# Nanobody edits against an oomycete HhH-GPD protein

The target was an HhH-GPD domain-containing protein from Oomycota.

Target sequence: MATTLWGAADEAAWASAWASYDSVLASVQKSELAELDGWYLASFPPILRAREPEPFVQKQELQRLMEWKLKKGKWRPQLMKFVAGLGESDVEQASRDAFKRLKAGDLRAATEALCTLKGVGPATASAVLAAHDQSAPFMADEALEAIAGVIGPRKYTLPHFLSFAEQLRAKAEWLNEQRAANDDEKAGATEVWTAQRVQLCLYAAAHAGAAAAPVNKKTKAPSPAAKRQREKTTTPPSAKKKEKKVKDENAEEQDRPLRRSQRKRQSPTP

Starting nanobody, numbered sequentially: QVQLVESGGGLVQAGGSLRLSCAASGSTISRFDNGWYRQAPGKQRELVAAILIDGKIAYADSVKGRFTLSRDNAKNTVYLQMNSLKPEDTAVYYCNVFRGGNYWGQGTQVTVSS

The two are predicted to dock like this:
Amino acid sequence: MATTLWGAADEAAWASAWASYDSVLASVQKSELAELDGWYLASFPPILRAREPEPFVQKQELQRLMEWKLKKGKWRPQLMKFVAGLGESDVEQASRDAFKRLKAGDLRAATEALCTLKGVGPATASAVLAAHDQSAPFMADEALEAIAGVIGPRKYTLPHFLSFAEQLRAKAEWLNEQRAANDDEKAGATEVWTAQRVQLCLYAAAHAGAAAAPVNKKTKAPSPAAKRQREKTTTPPSAKKKEKKVKDENAEEQDRPLRRSQRKRQSPTP
Amino acid sequence: QVQLVESGGGLVQAGGSLRLSCAASGSTISRFDNGWYRQAPGKQRELVAAILIDGKIAYADSVKGRFTLSRDNAKNTVYLQMNSLKPEDTAVYYCNVFRGGNYWGQGTQVTVSS
């Protein structure tokens, strides 16, 4: 269903999936999820973007974001403990750095800046970035599964996130081009489709089943970025056992902190 | 160019009500996120209420149940009905439209006396 939406030939299927998002979320019927999701999607972005002189995240906001993420996905209370133990100034500084690098177009560096926080891996970092800039999508399981045929099986690594974001950004760009060709000659600069909205549509398609719009064309519209990702990160041939043995639920790996204790050295200059 | 004009601020006793208005020109506000923020002296500007392009409305926790945001698309105007006002609500209130960046009005003072 979400893989069907990914291959849809036109914007109408995507617009239908977006229109279904609220009803699909309500159908999940988890206590407090609707309130947390409403805060994350509707309150948190305007809060962040109005901060002067620059955006940043407060510790209690990161805690609420983690609660949202774990309630919407798989509950992992150890991550709540890590976030509860973070210093307020550390959260604010890391998020300032991340948003600055994101504004400069450096998604890798933005994600790394957030991953200096213990308990914050690429998935949680992506949720923070997406709240500020919807061209950086949240790395949600439903969207990862929807494009696994393009970028490989679900992984929670930084390189995989970058491939994921590239695909969703390219899809959003394609959708905006379909809109512009049809009727949007007026509005001036508002882009309706963002990588984050693409992610939310894939969530809706994965959970609704019946909400997926019928895909009627064989013309698969694969993401243009899929052909351009240049990196076939070399699949490590040896220690194959690790990811194979734990591939059923990579819960502890989804938000595992980056190994490079960032306090020591950030730059990998050889 | 987007222009935003706030009105409706003033002095009111605690427990009273005010209604703020923000008339927009140069942009159709229903096509963008918009809302109200406030700033007390020496404090950071904070969200009060926002209405997003998809119609969702967000409120700050401190105002839920007391403030109501609404929008009149025909008048290109956003409103903030403020009931049960408290001295802690004293601030300059700013209308906002987010269209690739923040557009702010000049602000209207709300003063709640005890």

All structures and binding effects were computed, not measured, and may be mistaken.

## The CDR loops facing Ala42 and Arg49

The first variant combined Phe32Leu, Ala58Trp and Arg99Leu. The binder's Ala58, in CDR2, rested against target Ala42 and Ser43, while Phe32 and Arg99 had no lasting contacts. This variant was predicted to lose much of its affinity. No reliable binding mode emerged. Tryptophan may have been too bulky beside the target helix, although the edits were not separated.

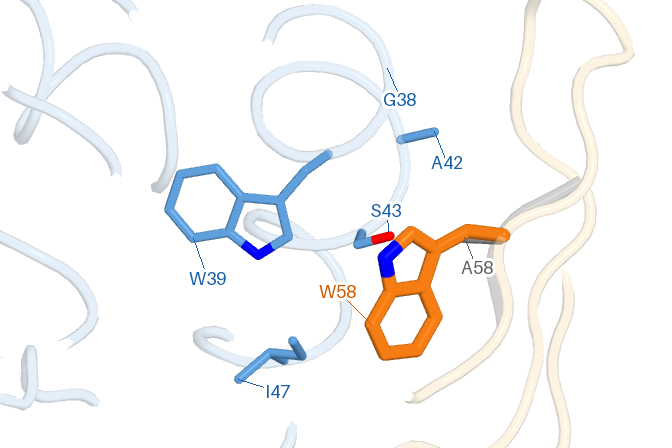
Ala58Trp overlaid on the earlier pose near Ala42 and Ser43, with the old side chain gray, the new one orange and target residues blue. Here and below, any dashes link polar atoms that lie close in one sampled model; the description keeps to bonds found in a majority of the models.

Arg31Asn, Leu52Phe and Asn102Trp came next. Arg31 had no regular partner, Leu52 touched target Ala42, and Asn102 in CDR3 hydrogen-bonded to the target's Arg49 backbone. The starting design remained the better predicted binder by far. The variant could not be placed confidently, perhaps because the aromatic rings fitted poorly or the hydrogen bond was lost.

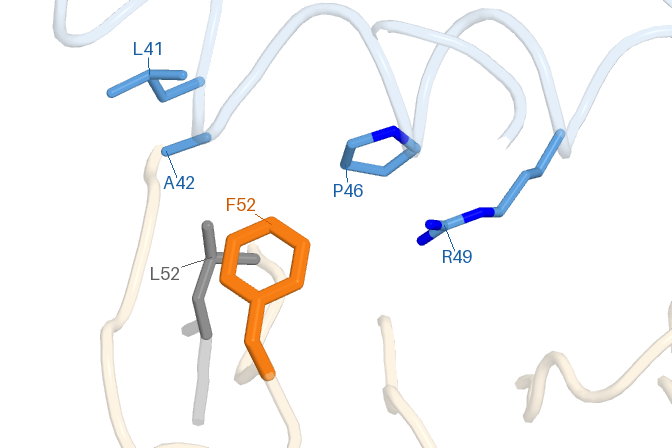
Leu52Phe near target Ala42 and Pro46.

Asn34Thr, Lys56Leu and Phe98Tyr were made together. Asn34 lacked a stable contact, Lys56 formed a salt bridge with target Asp22, and Phe98 lay against target Arg49. These edits were predicted to make a better binder, and all were carried into the working design. The pose shifted, with Leu56 against target Leu41 and Ala42, Tyr98 still on Arg49 and Thr34 unengaged. Hydrophobic packing may have been worth more than the salt bridge, since exposed charges are already well satisfied by water.

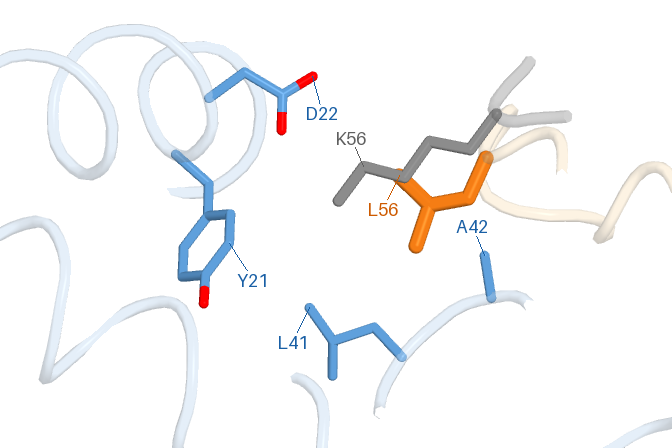
Lys56Leu near target Asp22, Leu41 and Ala42.

Phe32Leu was then paired with Ala58Arg. Phe32 now grazed target Thr190, and Ala58 still met Ala42 and Ser43. The pair sharply lowered predicted affinity and left no dependable pose. Crowding at position 58 was again plausible, but both variants with a large residue there also carried Phe32Leu.

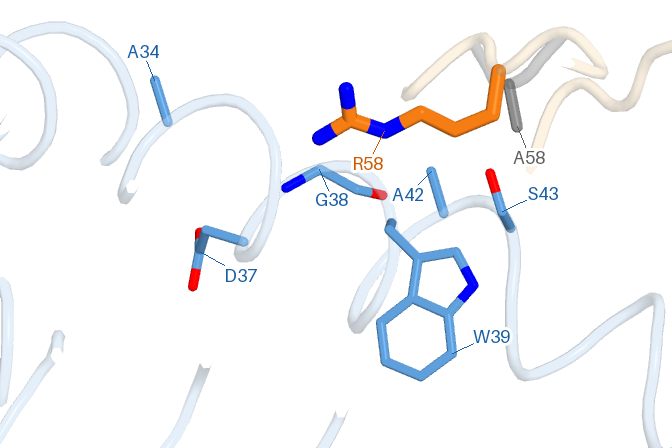
Ala58Arg overlaid on the earlier pose near target Ala42 and Ser43.

Leu52Ala and Ala58Thr changed two CDR2 residues on the same target surface, where Leu52 covered Ala42 and Pro46 and Ala58 met Ala42 and Ser43. The variant lost heavily in predicted affinity, and its position was unresolved. Alanine probably offered too little hydrophobic surface at 52, while branched threonine may have crowded 58.

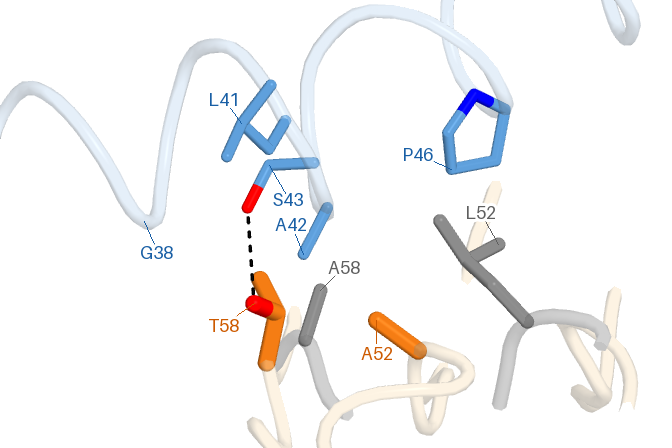
Leu52Ala and Ala58Thr near target Ala42, Ser43 and Pro46.

## The CDR3 ring and the CDR1 edge

Tyr98Ile replaced the binder ring that lay against target Arg49. With this edit, the working design was expected to stay much the stronger binder. The variant adopted a different pose, with Ile98 on target Trp18 and Ala19. A flat ring can pack along arginine and interact with its charge, which isoleucine probably could not reproduce.

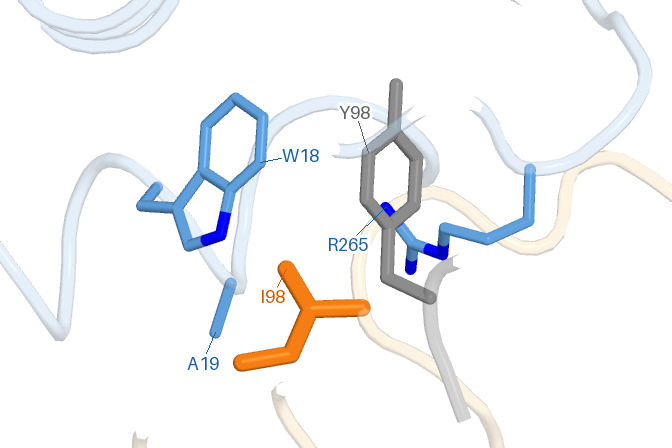
Tyr98Ile near target Trp18 and Ala19, with the old binder overlaid on the new pose.

Tyr98Phe removed only the hydroxyl from that ring on Arg49. Against the working design, it was predicted to leave a poorer binder. Phe98 still touched Arg49 in a shifted pose, so the contacts did not explain the loss. The comparison nevertheless suggested that tyrosine had contributed to the earlier gain.

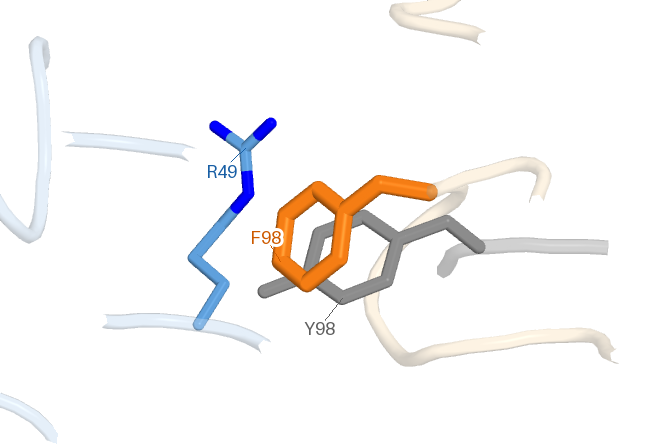
Tyr98Phe beside target Arg49.

Phe32His altered the CDR1 residue that brushed target Thr190. It left predicted affinity about unchanged and was not kept. The pose moved and His32 found no consistent partner, suggesting that the marginal Thr190 contact mattered little.

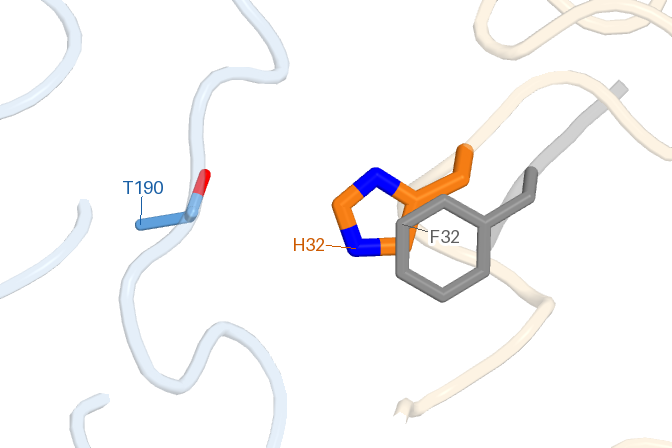
Phe32His near target Thr190.

## The CDR2 surface and the polar contacts at Arg49

Leu52Tyr and Ile57Tyr placed two rings in CDR2. Leu52 had covered target Ala42 and Pro46, and Ile57 had only skimmed Ala42. The variant was predicted to lose substantial affinity. It had no convincing pose, possibly because this close-fitting surface could not accommodate the added bulk.

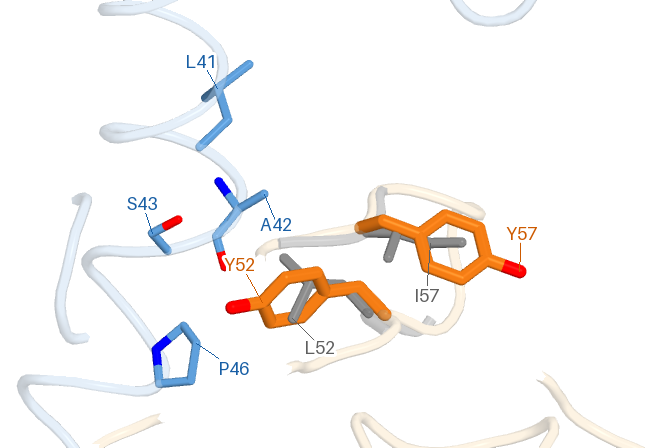
Leu52Tyr and Ile57Tyr overlaid on the earlier pose near target Ala42 and Pro46.

Another variant combined Asp54Tyr, Ala58Thr and Tyr98Asp. The original residues touched target Trp18, the Ala42 and Ser43 pair, and Arg49, respectively. The working design stayed far ahead in predicted binding, and the variant found no settled orientation. An acid near Arg49 evidently could not rescue this combination, which both removed the ring and enlarged position 58.

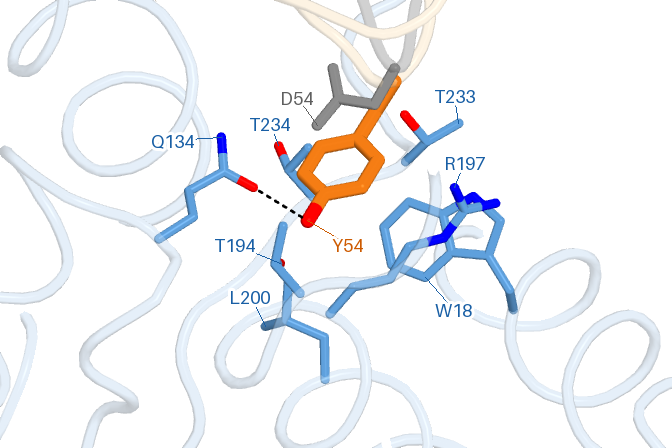
Asp54Tyr near target Trp18, Gln134 and Arg197.

Leu52Val, Leu56Ala and Asn102Tyr followed. The two leucines together covered target Leu41, Ala42 and Pro46, while Asn102 bonded to the Arg49 backbone. These edits were predicted to yield a far poorer binder, and no reliable complex formed in the model. Shortening both leucines probably thinned the hydrophobic contact, though replacing Asn102 could also have been responsible.

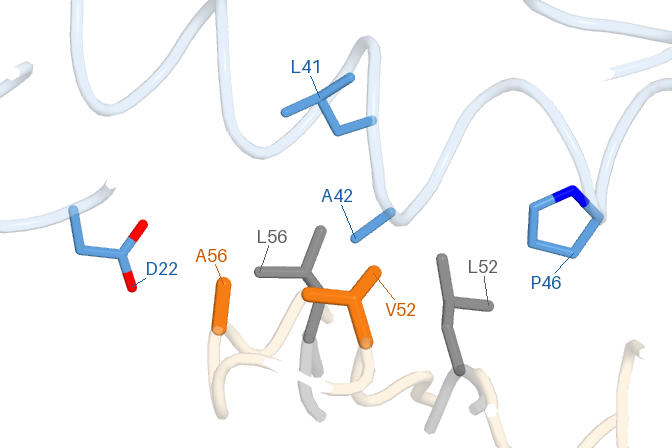
Leu52Val and Leu56Ala near target Leu41, Ala42 and Pro46.

Asp33Ile replaced the CDR1 acid that formed a salt bridge with target Arg49. This single edit greatly lowered predicted affinity and left the pose uncertain. Isoleucine cannot pair with a charge, so the result suggested that the salt bridge anchored the binder.

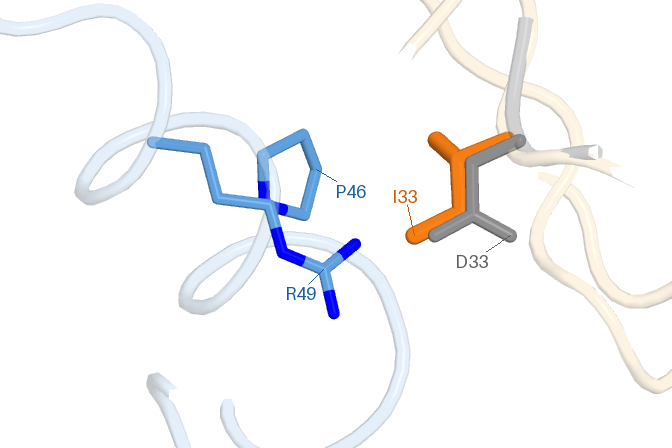
Asp33Ile overlaid on the earlier pose near target Pro46 and Arg49.

## The Trp18 patch and neighbouring contacts

Ser30Leu was combined with Asp54Thr. Ser30 had no persistent contact, and Asp54 lay against target Trp18. The variant gained predicted affinity and became the working design. In the adjusted pose, Leu30 lightly touched target Gly188 and Thr190, and Thr54 stayed on Trp18. A small neutral residue may have suited the indole ring better than a carboxylate, although either edit could have supplied the gain.

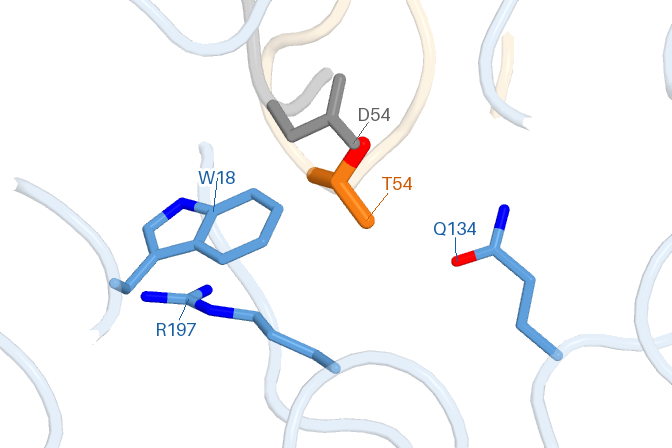
Asp54Thr near target Trp18, Gln134 and Arg197.

Ala58Gly removed the methyl group facing target Ala42 and Ser43. With this edit, the working design was predicted to be outperformed, and Gly58 was carried forward. Glycine made only faint contact itself, but the pose shifted and other binder residues engaged. Leu47 packed against target Ser43, the Tyr59 backbone hydrogen-bonded to Ser43, and Asp61 formed a salt bridge with target Arg64. Removing the methyl probably let the binder settle closer, consistent with the losses in every variant that enlarged this position.

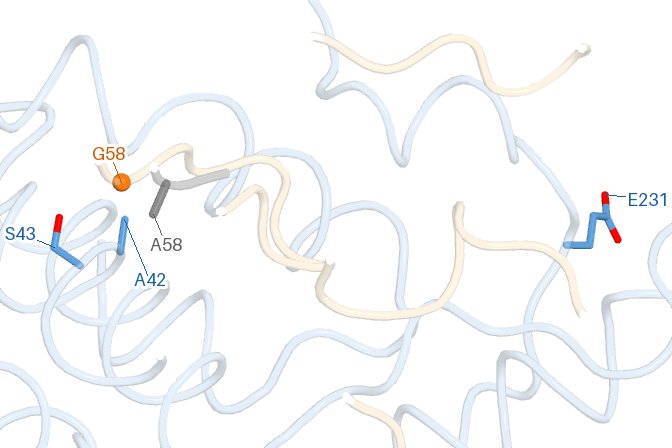
Ala58Gly near target Ala42 and Ser43.

Asp33Tyr and Tyr98Phe changed two partners of target Arg49. Both old residues packed against it, and Asp33 also paired with its charge. Against the working design, the pair was predicted to leave a much poorer binder. Both rings touched Arg49 and Tyr33 hydrogen-bonded to target Gln134, but the salt bridge was gone. The shifted pose also cost the Thr54 backbone bond and the Leu56 packing at target Trp18. The new bond apparently could not offset these losses, and Tyr98Phe had already been unfavorable alone.

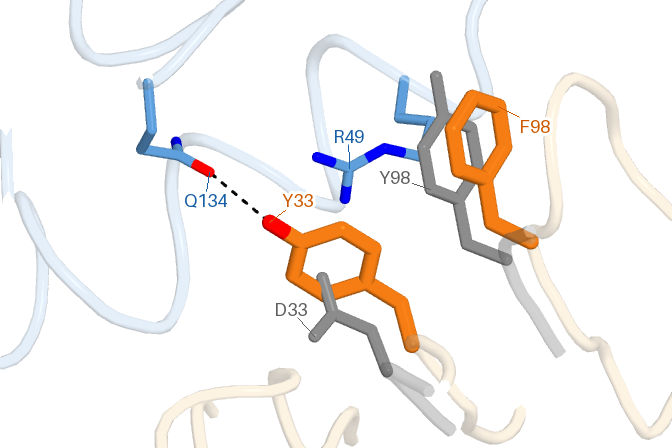
Asp33Tyr and Tyr98Phe near target Arg49 and Gln134.

Thr54Tyr was paired with Tyr59Gln. Thr54 packed on target Trp18 and bonded to it through the backbone, while the Tyr59 backbone bonded to target Ser43. The edits lowered predicted affinity. The pose shifted, and Gln59 kept its bond. Tyr54 touched Trp18, Gln134 and Arg197 and bonded to the target's Leu41 backbone, but lost the bond to Trp18. Its wider reach may not have repaid that loss.

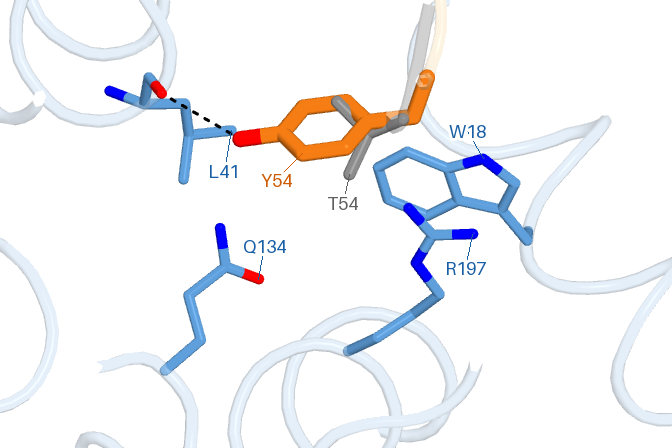
Thr54Tyr near target Trp18, Leu41, Gln134 and Arg197.

Leu52Met and Thr54Leu replaced the residues on target Ala42 and Pro46 and on Trp18, respectively. The variant was predicted to lose affinity. Met52 additionally reached target Pro45, and Leu54 touched Trp18 and Arg197, but the backbone bond to Trp18 again disappeared. A larger residue at 54 may have disturbed that bond, though methionine's effect was not isolated.

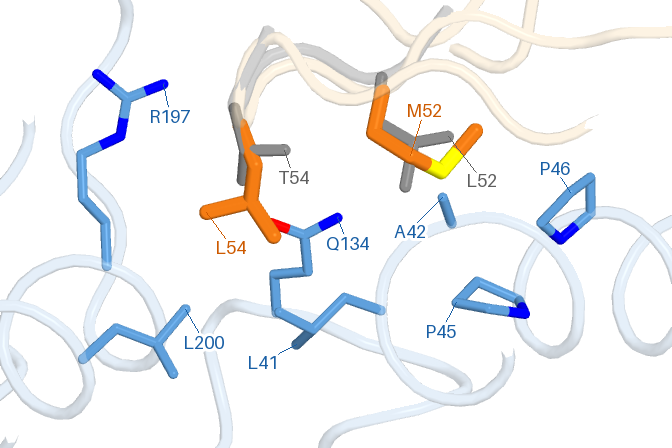
Leu52Met and Thr54Leu near target Ala42, Pro45, Pro46 and Arg197, with the old binder overlaid on the new pose.

## What the target wants from a binder

The best design carried Ser30Leu, Asn34Thr, Asp54Thr, Lys56Leu, Ala58Gly and Phe98Tyr. It had a confidently modelled interface and was predicted to bind far better than the start.

Final sequence: QVQLVESGGGLVQAGGSLRLSCAASGSTILRFDTGWYRQAPGKQRELVAAILITGLIGYADSVKGRFTLSRDNAKNTVYLQMNSLKPEDTAVYYCNVYRGGNYWGQGTQVTVSS

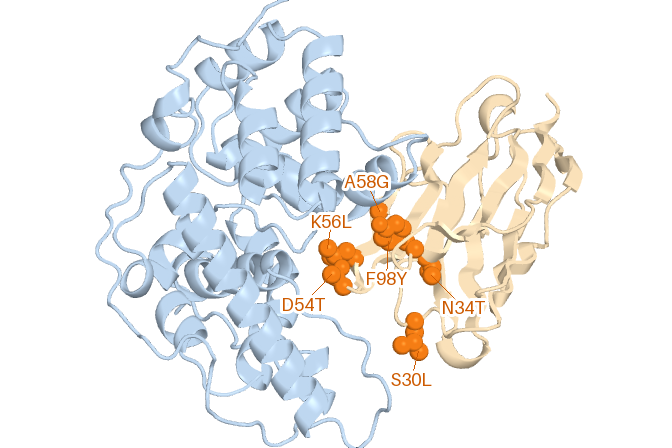
The final complex, with the target pale blue, the binder pale orange and side chains that differ from the start as orange spheres.

At target Arg49, the predictions favored an acid at binder position 33 and an aromatic ring at 98, preferably tyrosine. Asn102 bonded to the same residue's backbone, although it was never replaced alone.

Along target Leu41 to Pro46, they favored medium-sized hydrophobic leucines at 52 and 56, with glycine at 58 for a close approach. Small, neutral Thr54 suited Trp18. These preferences were firmest at 58, since 52, 54 and 56 changed only in combinations.

Unedited framework residues completed the modelled interface. Binder Tyr37, Leu47 and Trp104 covered target Pro46, Ile47 and Ala50, while Asp61 and Lys64 paired with target Arg64 and Glu35. In CDR1, Arg31 reached target Ala187 and Thr190.

The predictions argued against removing the acid at 33 or the ring at 98, enlarging 58, and adding contacts at the expense of the backbone bond to Trp18.